The binder covers a surface of the target, a CheW-like domain-containing protein from Shouchella, made up of strands, their neighbouring loops and the helix at the end of the chain. The binder is a 69-residue minibinder. All structures and effects on binding here are computed, not measured, and may be mistaken.

Target sequence: MVEHTKQFTVFAVGEEWYGIDILHLSSIELLDGIRIVPNADPAIMGVVNIRGSLLPVVDLCYLLYQKKIEATETCRLLVCAETLGSFVLAVSEASDICEIDLASIEELSDAPYKKGISHVEGKLVTILDGTQLAKEIEHQVQKQ

Starting binder: MSLRERIEKLFREGYVVDRLVPKRAVRRAEVYEEGDTVVLRIYLNSGSVIVIRFRGDDLEVSVEDESDQ

Here is the predicted structure of the unmutated complex.
């Protein structure tokens, strides 16, 4: 048993690769069924009904780059685990689950929700802290 | 647990409203049923009302002006 690795879902936002702990996600869905909510924060694409749950959809491209995501056939919704709160992340592409050596993560201080960067299977992957990301989303909405 | 009760729980826990609009912009919110449709209304201090209606797989969002009631 290797104590220095954890499993991450790897996904793209724009042209950059990101990873989040698989325990912070409950499912991955097609980017579909979103209804726009007028007067919502610009980072919120709208709401979606996922198996009877009404969930806000966060445009992660907007949160990270202040540019709205380009909807394509590769886009996905990452449904967050209830422990993070009831929300959904819209991303440009979902890839595989990867084991990432925690010792390989080169720490960054860009933002509290970014743990660092790791090289995984030929990709440069920014590792996100899901708990801190959830706090940043709420902060984004509440600061208005 | 009914659909209404599930929505009321999510509303009371703040997950939906807190992740859509700032709390300070919300005057009040309510949830109720119209037949088999659940309605969530979010009354904003601006006078706008966000209305979310859903039943089964159907989801509809609209905005009303409180003065038009």
């Amino acid at each position: 048993m290797v104590e220095h690795t954890k499993q991450f879902t790897v996904f793209a936002v724009g042209e950059e690769w990101y990873g989040i702990d698989i325990l912070h996600l409950s499912s991955i869905e097609l980017l579909d069924g979103i209804r726009i909510v007028p007067n919502a924060d610009p980072a919120i694409m709208g709401v979606v009904n996922i198996r009877g749950s009404l969930l806000p959809v966060v445009d992660l491209c907007y949160l990270l780059y202040q540019k709205k995501i380009e909807a394509t056939e590769t886009c996905r919704l990452l449904v967050c685990a209830e422990t993070l709160g009831s929300f959904v992340l819209a991303v440009s592409e979902a890839s595989d689950i990867c084991e990432i050596d925690l010792a390989s993560i080169e720490e960054l201080s860009d933002a509290p929700y970014k743990k660092g960067i790791s090289h995984v299977e030929g990709k440069l992957v920014t590792i996100l802290d899901g708990t801190q990301l959830a706090k940043e989303i709420e902060h984004q909405v509440q600061k208005q | 647990m009914s659909l209404r009760e599930r929505i009321e729980k999510l509303f009371r826990e703040g997950y939906v409203v807190d992740r859509l609009v700032p709390k300070r912009a919300v005057r009040r919110a309510e949830v109720y049923e119209e037949g088999d449709t659940v309605v969530l209304r979010i009354y904003l201090n601006s006078g706008s009302v966000i209305v979310i209606r859903f039943r089964g797989d159907d989801l509809e969002v609209s905005v009303e002006d409180e003065s038009d009631q």

Each variant is made from, and compared with, the parent, meaning the best design so far. Substitutions are always in the binder.

With L20R and R24V, is the binder predicted to become less sticky toward the target?

Result: Yes, less sticky in the prediction. In the parent, L20 in helix 2 rests on target V47 and shares a backbone hydrogen bond with target D41, while loop residue R24 hydrogen-bonds to the target backbone from Q142 to Q144. The variant cannot be placed reliably, so a buried charge and lost hydrogen bonds are only possible explanations.

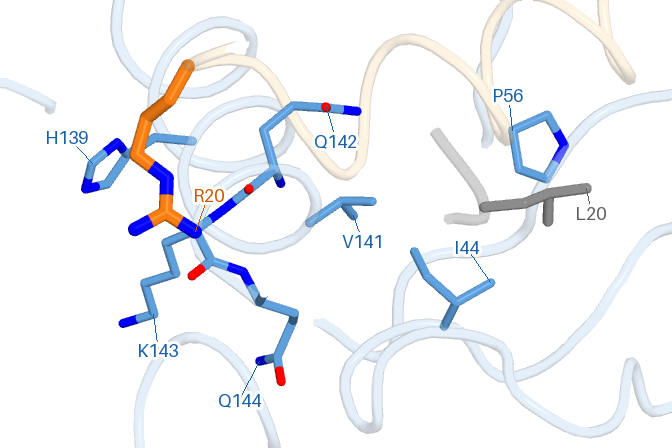
L20R laid onto the parent's pose, with the old side chain gray, the new one orange and target residues including I44, P56 and V141 blue. Here and below, any dashes link polar atoms that lie close in one sampled model; only those that persist from model to model count as bonds in the text.

What is the binding verdict on L10Q?

Result: Favorable, with stronger predicted binding. L10 in helix 1 only grazes target L54 and S86, whereas Q10 lies against target S53 and hydrogen-bonds to the backbone of target L54. The amide probably helps by pairing with a backbone group that leucine cannot satisfy. L10Q is carried forward.

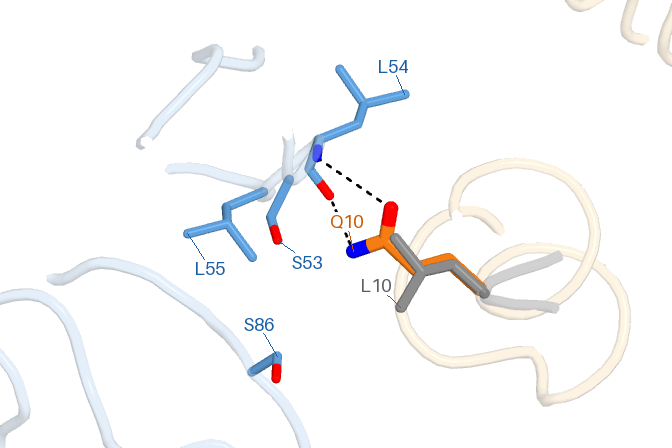
L10Q beside target S53, L54, L55 and S86.

Should D18Y with R24S be considered a gain-of-binding variant?

Result: No, it is predicted to lose binding. Y18 in helix 2 removes a negative charge near target E138 and keeps the backbone hydrogen bond to target Q142. S24, however, gives up arginine's bonds to target Q142 and Q144. That loss may outweigh any relief from repulsion, though the two effects are not separated.

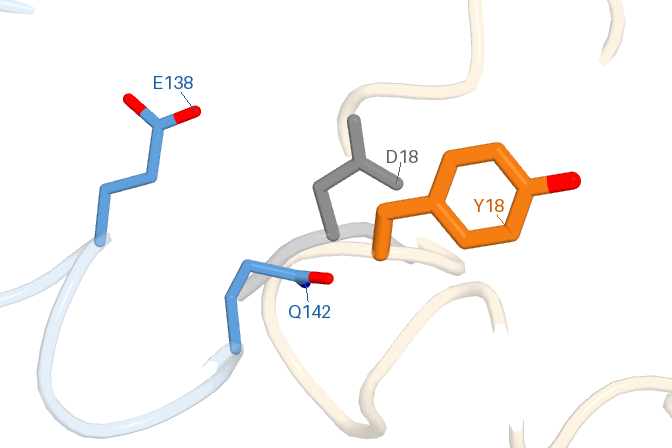
D18Y with target E138 and Q142.

Would R6Y be preferred over the parent for engaging the target?

Result: No, the parent is expected to bind better. R6 in helix 1 touches target G52, while Y6 sits against target S53, and binder Q10 loses both its contact there and its hydrogen bond. The ring may crowd the glutamine out.

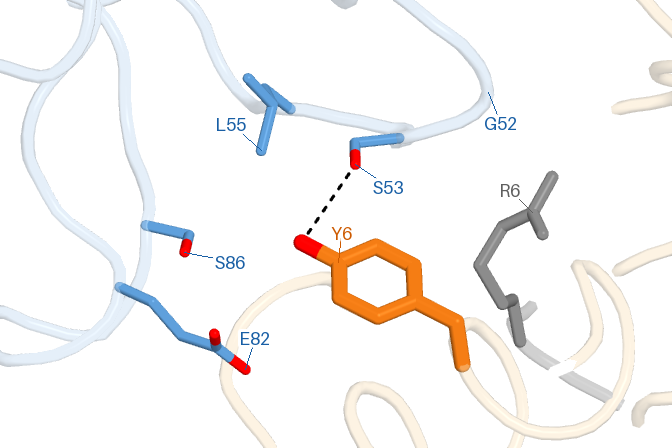
R6Y near target G52, S53 and L55.

Is the interaction with the target likely to be reinforced by L44H?

Result: No, it is predicted to stay about the same, and the parent is kept. Either side chain at this strand 2 position touches target N39, a polar partner that apparently tolerates both. Elsewhere, binder Q10 loses its hold on target S53 and L54, perhaps offset by new contacts from helix 2 to target I137 and E138.

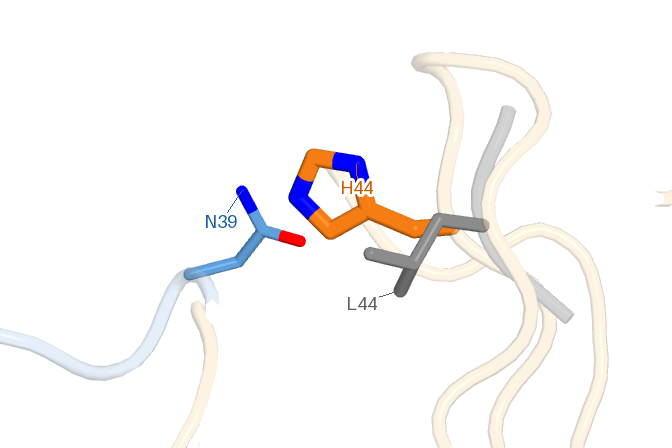
L44H next to target N39.

Should I52Y with L59W be prioritized when choosing which binders to make?

Result: No, predicted binding falls sharply. In the parent, I52 in strand 3 meets target L54, and L59 in strand 4 nestles among target R35, V47, V48 and N49. No dependable bound structure emerges for the variant. Two large aromatic rings may overfill a patch suited to smaller aliphatic side chains.

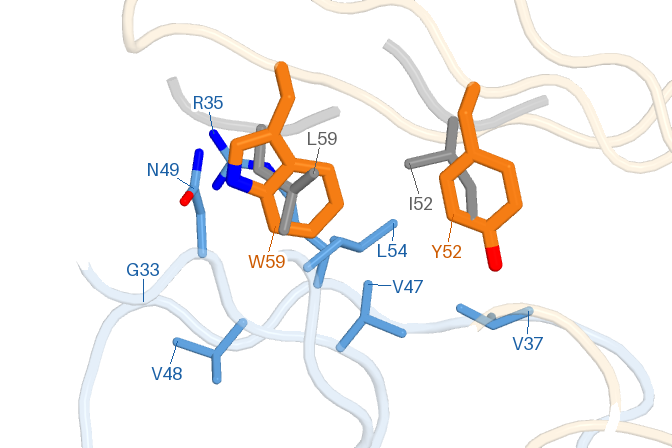
L59W and I52Y with target R35, V47, V48, N49 and L54.

Do R19D and I50W make the modelled binder less sticky?

Result: Yes, it is predicted to be less sticky. R19 in helix 2 stretches across target P56, G85 and F87 and hydrogen-bonds to the backbone of target L84; the short D19 touches target I137 instead. In strand 3, W50 keeps the contact with target V37 and adds target A40, but binder L20 loses its backbone bond. Either substitution could be responsible.

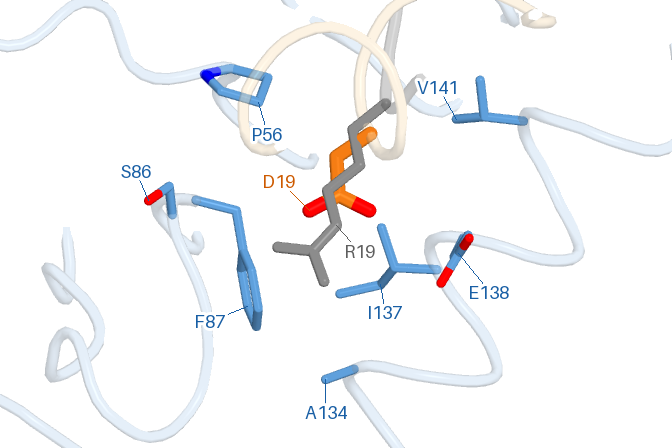
R19D among target P56, F87, I137 and E138.

What is the verdict on binding for R6V with F54R?

Result: Unfavorable, with much weaker predicted binding. The parent's R6 touches target G52, and its F54 in strand 3 only brushes target N49, G52 and L54. Such light contacts do not explain so large a loss, and the variant has no trustworthy pose. Phenylalanine may support the binder's own fold.

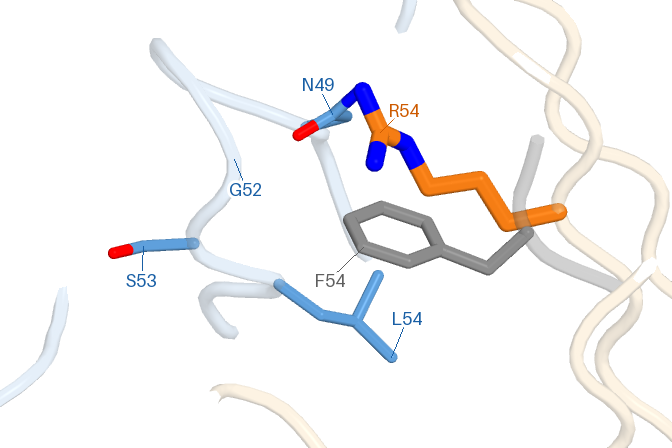
F54R near target N49, G52, S53 and L54.

Does Y15S with L20Q count as a gain-of-binding variant?

Result: No, the computed loss of binding is large. The parent's loop residue Y15 leans on target G85 and its L20 on target V47; where the variant sits is uncertain. Both variants with a polar side chain at position 20 fare worse, suggesting a need for hydrophobic packing there, although each carries a second substitution.

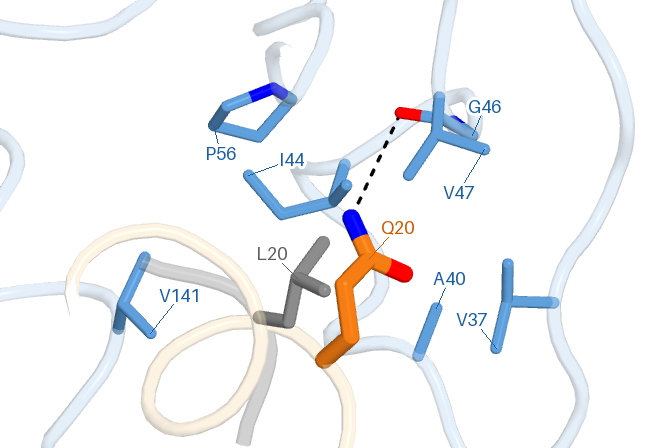
L20Q among target V37, I44, V47 and P56.

For engaging the target, would R19E be chosen over the parent?

Result: No, the parent binds better in the prediction. E19 still touches target P56 but lacks arginine's contacts with target G85 and F87 and its bond to target L84. Glutamate is shorter and cannot donate that hydrogen bond, and target E138 may repel it. The same reasoning fits the earlier aspartate.

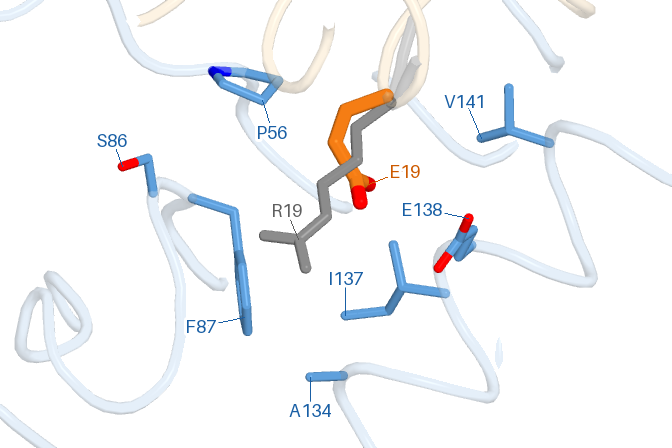
R19E with target P56, F87 and E138.

Is V61L likely to reinforce the interaction?

Result: No, it is predicted to undermine it. V61 in strand 4 contacts target R35 and V37, and leucine adds target I36. Yet binder Q10, Y15 and R19 each lose a contact, so the extra bulk may shift the binder enough to cost more than it gains.

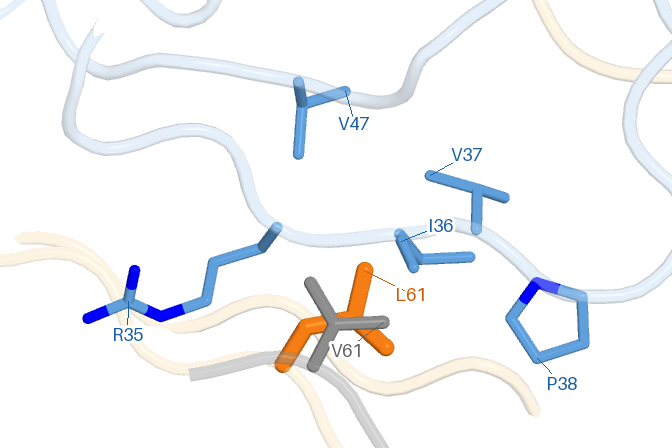
V61L against target R35, I36 and V37.

Does K23A with I50V deserve priority among binders to make?

Result: No, expected binding falls. Loop position 23 bonds to target Q142 through its backbone, which alanine preserves. V50, one carbon smaller than isoleucine, hardly reaches target V37, and binder R19 leaves target P56. Looser packing is a plausible cause despite some new contacts elsewhere, but a role for the lysine cannot be excluded.

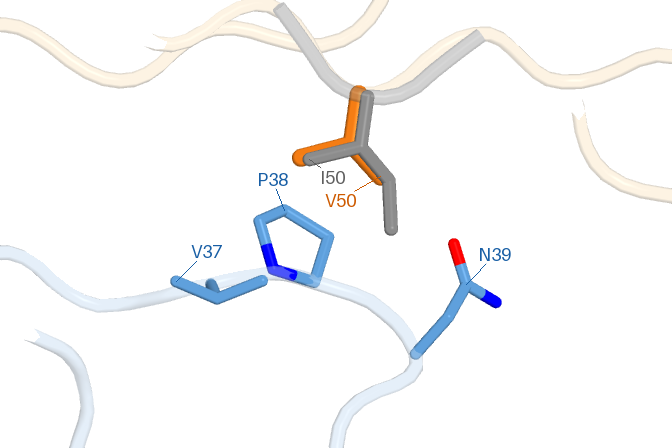
I50V beside target V37, P38 and N39.

With V21F, is the binder expected to become less sticky?

Result: No, it is predicted to become stickier. Loop residue V21 offers just a backbone hydrogen bond to target Q142. F21 keeps it and also reaches target V37, N39 and A40. The ring probably helps by linking two parts of the target surface, outweighing the contacts lost by binder R19, R24 and L44. V21F joins L10Q in the parent.

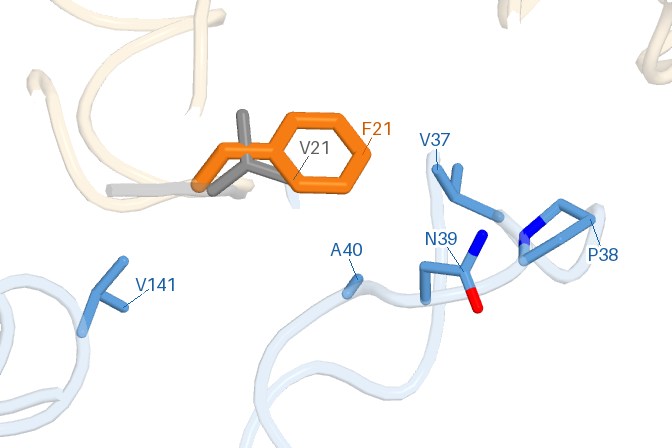
V21F with target V37, P38, N39 and A40.

What is the binding verdict on P22G?

Result: Unfavorable, with weaker computed binding. P22 rests against target Q142 and Q144, while glycine scarcely meets target V141 and Q142. Proline also restricts the backbone, so glycine may cost this loop both packing and rigidity.

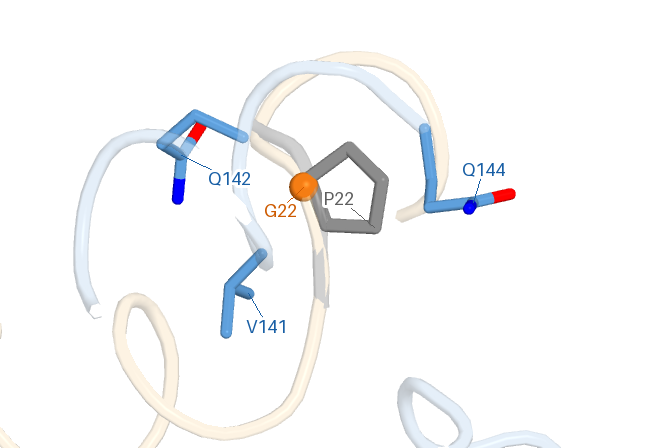
P22G near target V141, Q142 and Q144.

Should F21S with P22K be regarded as a gain-of-binding variant?

Result: No, it is predicted to lose binding heavily. The pair removes the ring lying on target V37, N39 and A40 and the proline against target Q142 and Q144. No reliable complex is obtained, but losing two adjacent supports could unseat the whole loop.

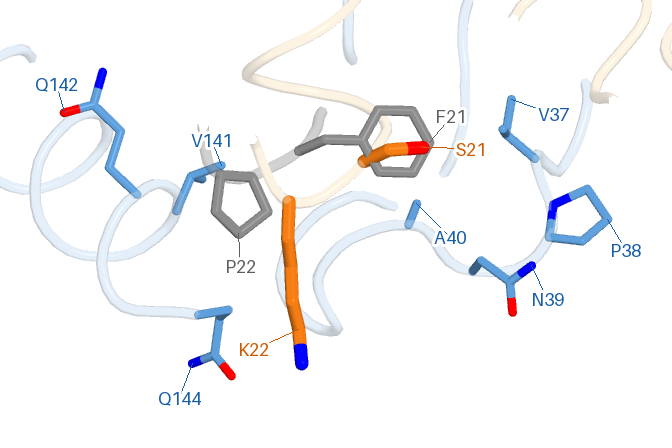
F21S and P22K with target V37, N39, A40, Q142 and Q144.

Would F11L with Y15R be preferred over the parent for engaging the target?

Result: Yes, it is predicted to bind far better. Y15 touches target S86, whereas R15 forms a salt bridge with target E138. Binder G14 and R19 gain hydrogen bonds to the backbone of target S86 and L84, respectively, though strands 3 and 4 lose some packing. Charge pairing is an appealing explanation, but position 11 in helix 1, with no steady target contact before or after, could help indirectly. Both substitutions are carried forward.

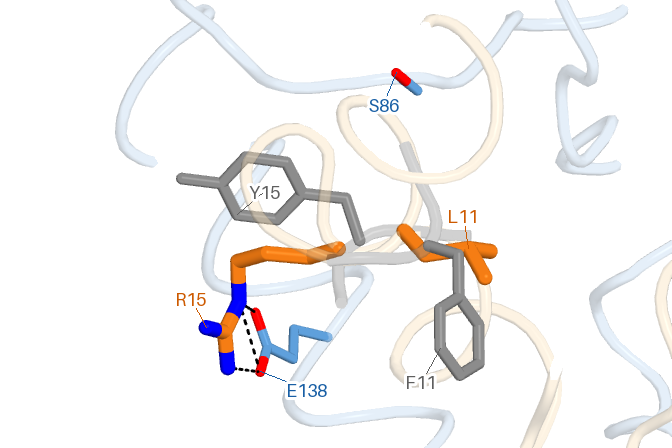
Y15R and F11L with target S86 and E138.

Is the interaction likely to be reinforced by P22F?

Result: No, it is predicted to be severely undermined. F22 touches target Q142 and Q144 just as proline does, so local contacts do not explain the drop. Farther away, binder Q10 loses packing and G14 its hydrogen bond while other contacts form, suggesting that the binder sits differently without proline.

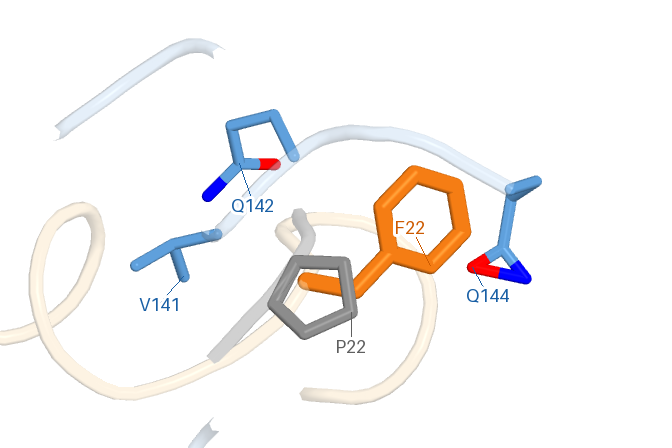
P22F beside target V141, Q142 and Q144.

On the parent that now carries L11 and R15, should P22G be prioritized?

Result: No, predicted binding falls steeply. Glycine again gives up proline's packing on target Q142 and Q144. The binder also loses the R15 salt bridge, the G14 bond to target S86 and the R24 bond to target Q142. A looser loop may disturb contacts well beyond its own.

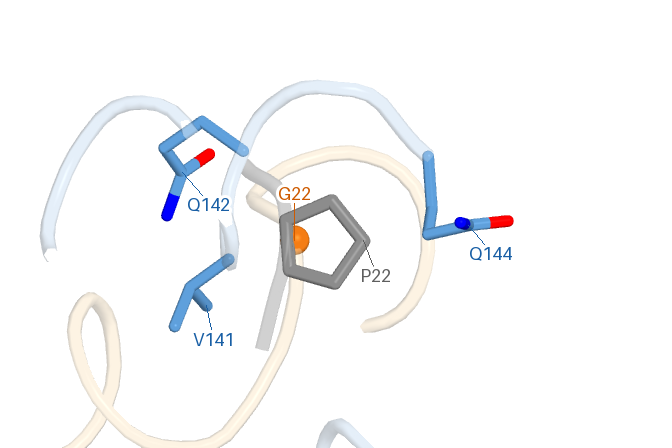
P22G with target V141, Q142 and Q144.

The best design overall carries L10Q, F11L, Y15R and V21F. It is predicted to bind far better than the start, and its interface is modelled with confidence.

Final binder: MSLRERIEKQLREGRVVDRLFPKRAVRRAEVYEEGDTVVLRIYLNSGSVIVIRFRGDDLEVSVEDESDQ

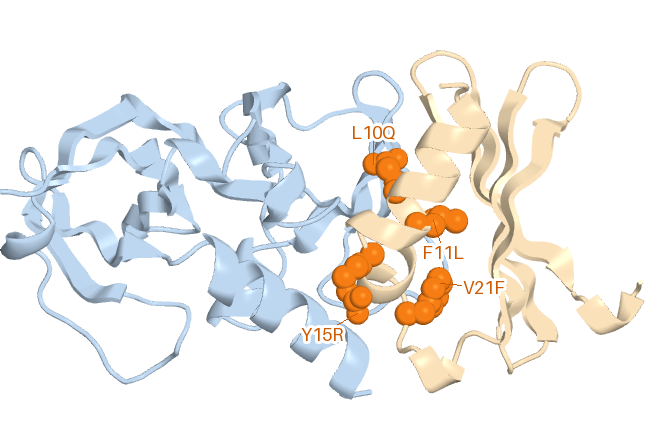
The whole final complex, with the target pale blue, the binder pale orange and side chains that differ from the start as orange spheres.

Against this target, the predictions favor hydrophobic packing combined with well-placed polar groups. The packing comes from binder L20 on target V47 and P56, an aromatic ring at position 21 against target V37, N39 and A40, and binder L59 on target V47 to N49. Proline at 22 outperforms both glycine and phenylalanine. The favored polar residues are glutamine at 10 for the backbone of target L54, arginine at 15 for target E138 (tested only together with L11), arginine at 19 for target P56, L84 and F87, and arginine at 24 for the target's chain end.

The predictions argue against an acid at binder position 19, tyrosine at 6 and leucine at 61. Less certainly, because the substitutions come in pairs, they also disfavor polar side chains at 20, short ones at 24, arginine at 54 and large aromatics at 52 and 59. An added contact appears worthwhile only when it outweighs what the rest of the interface gives up.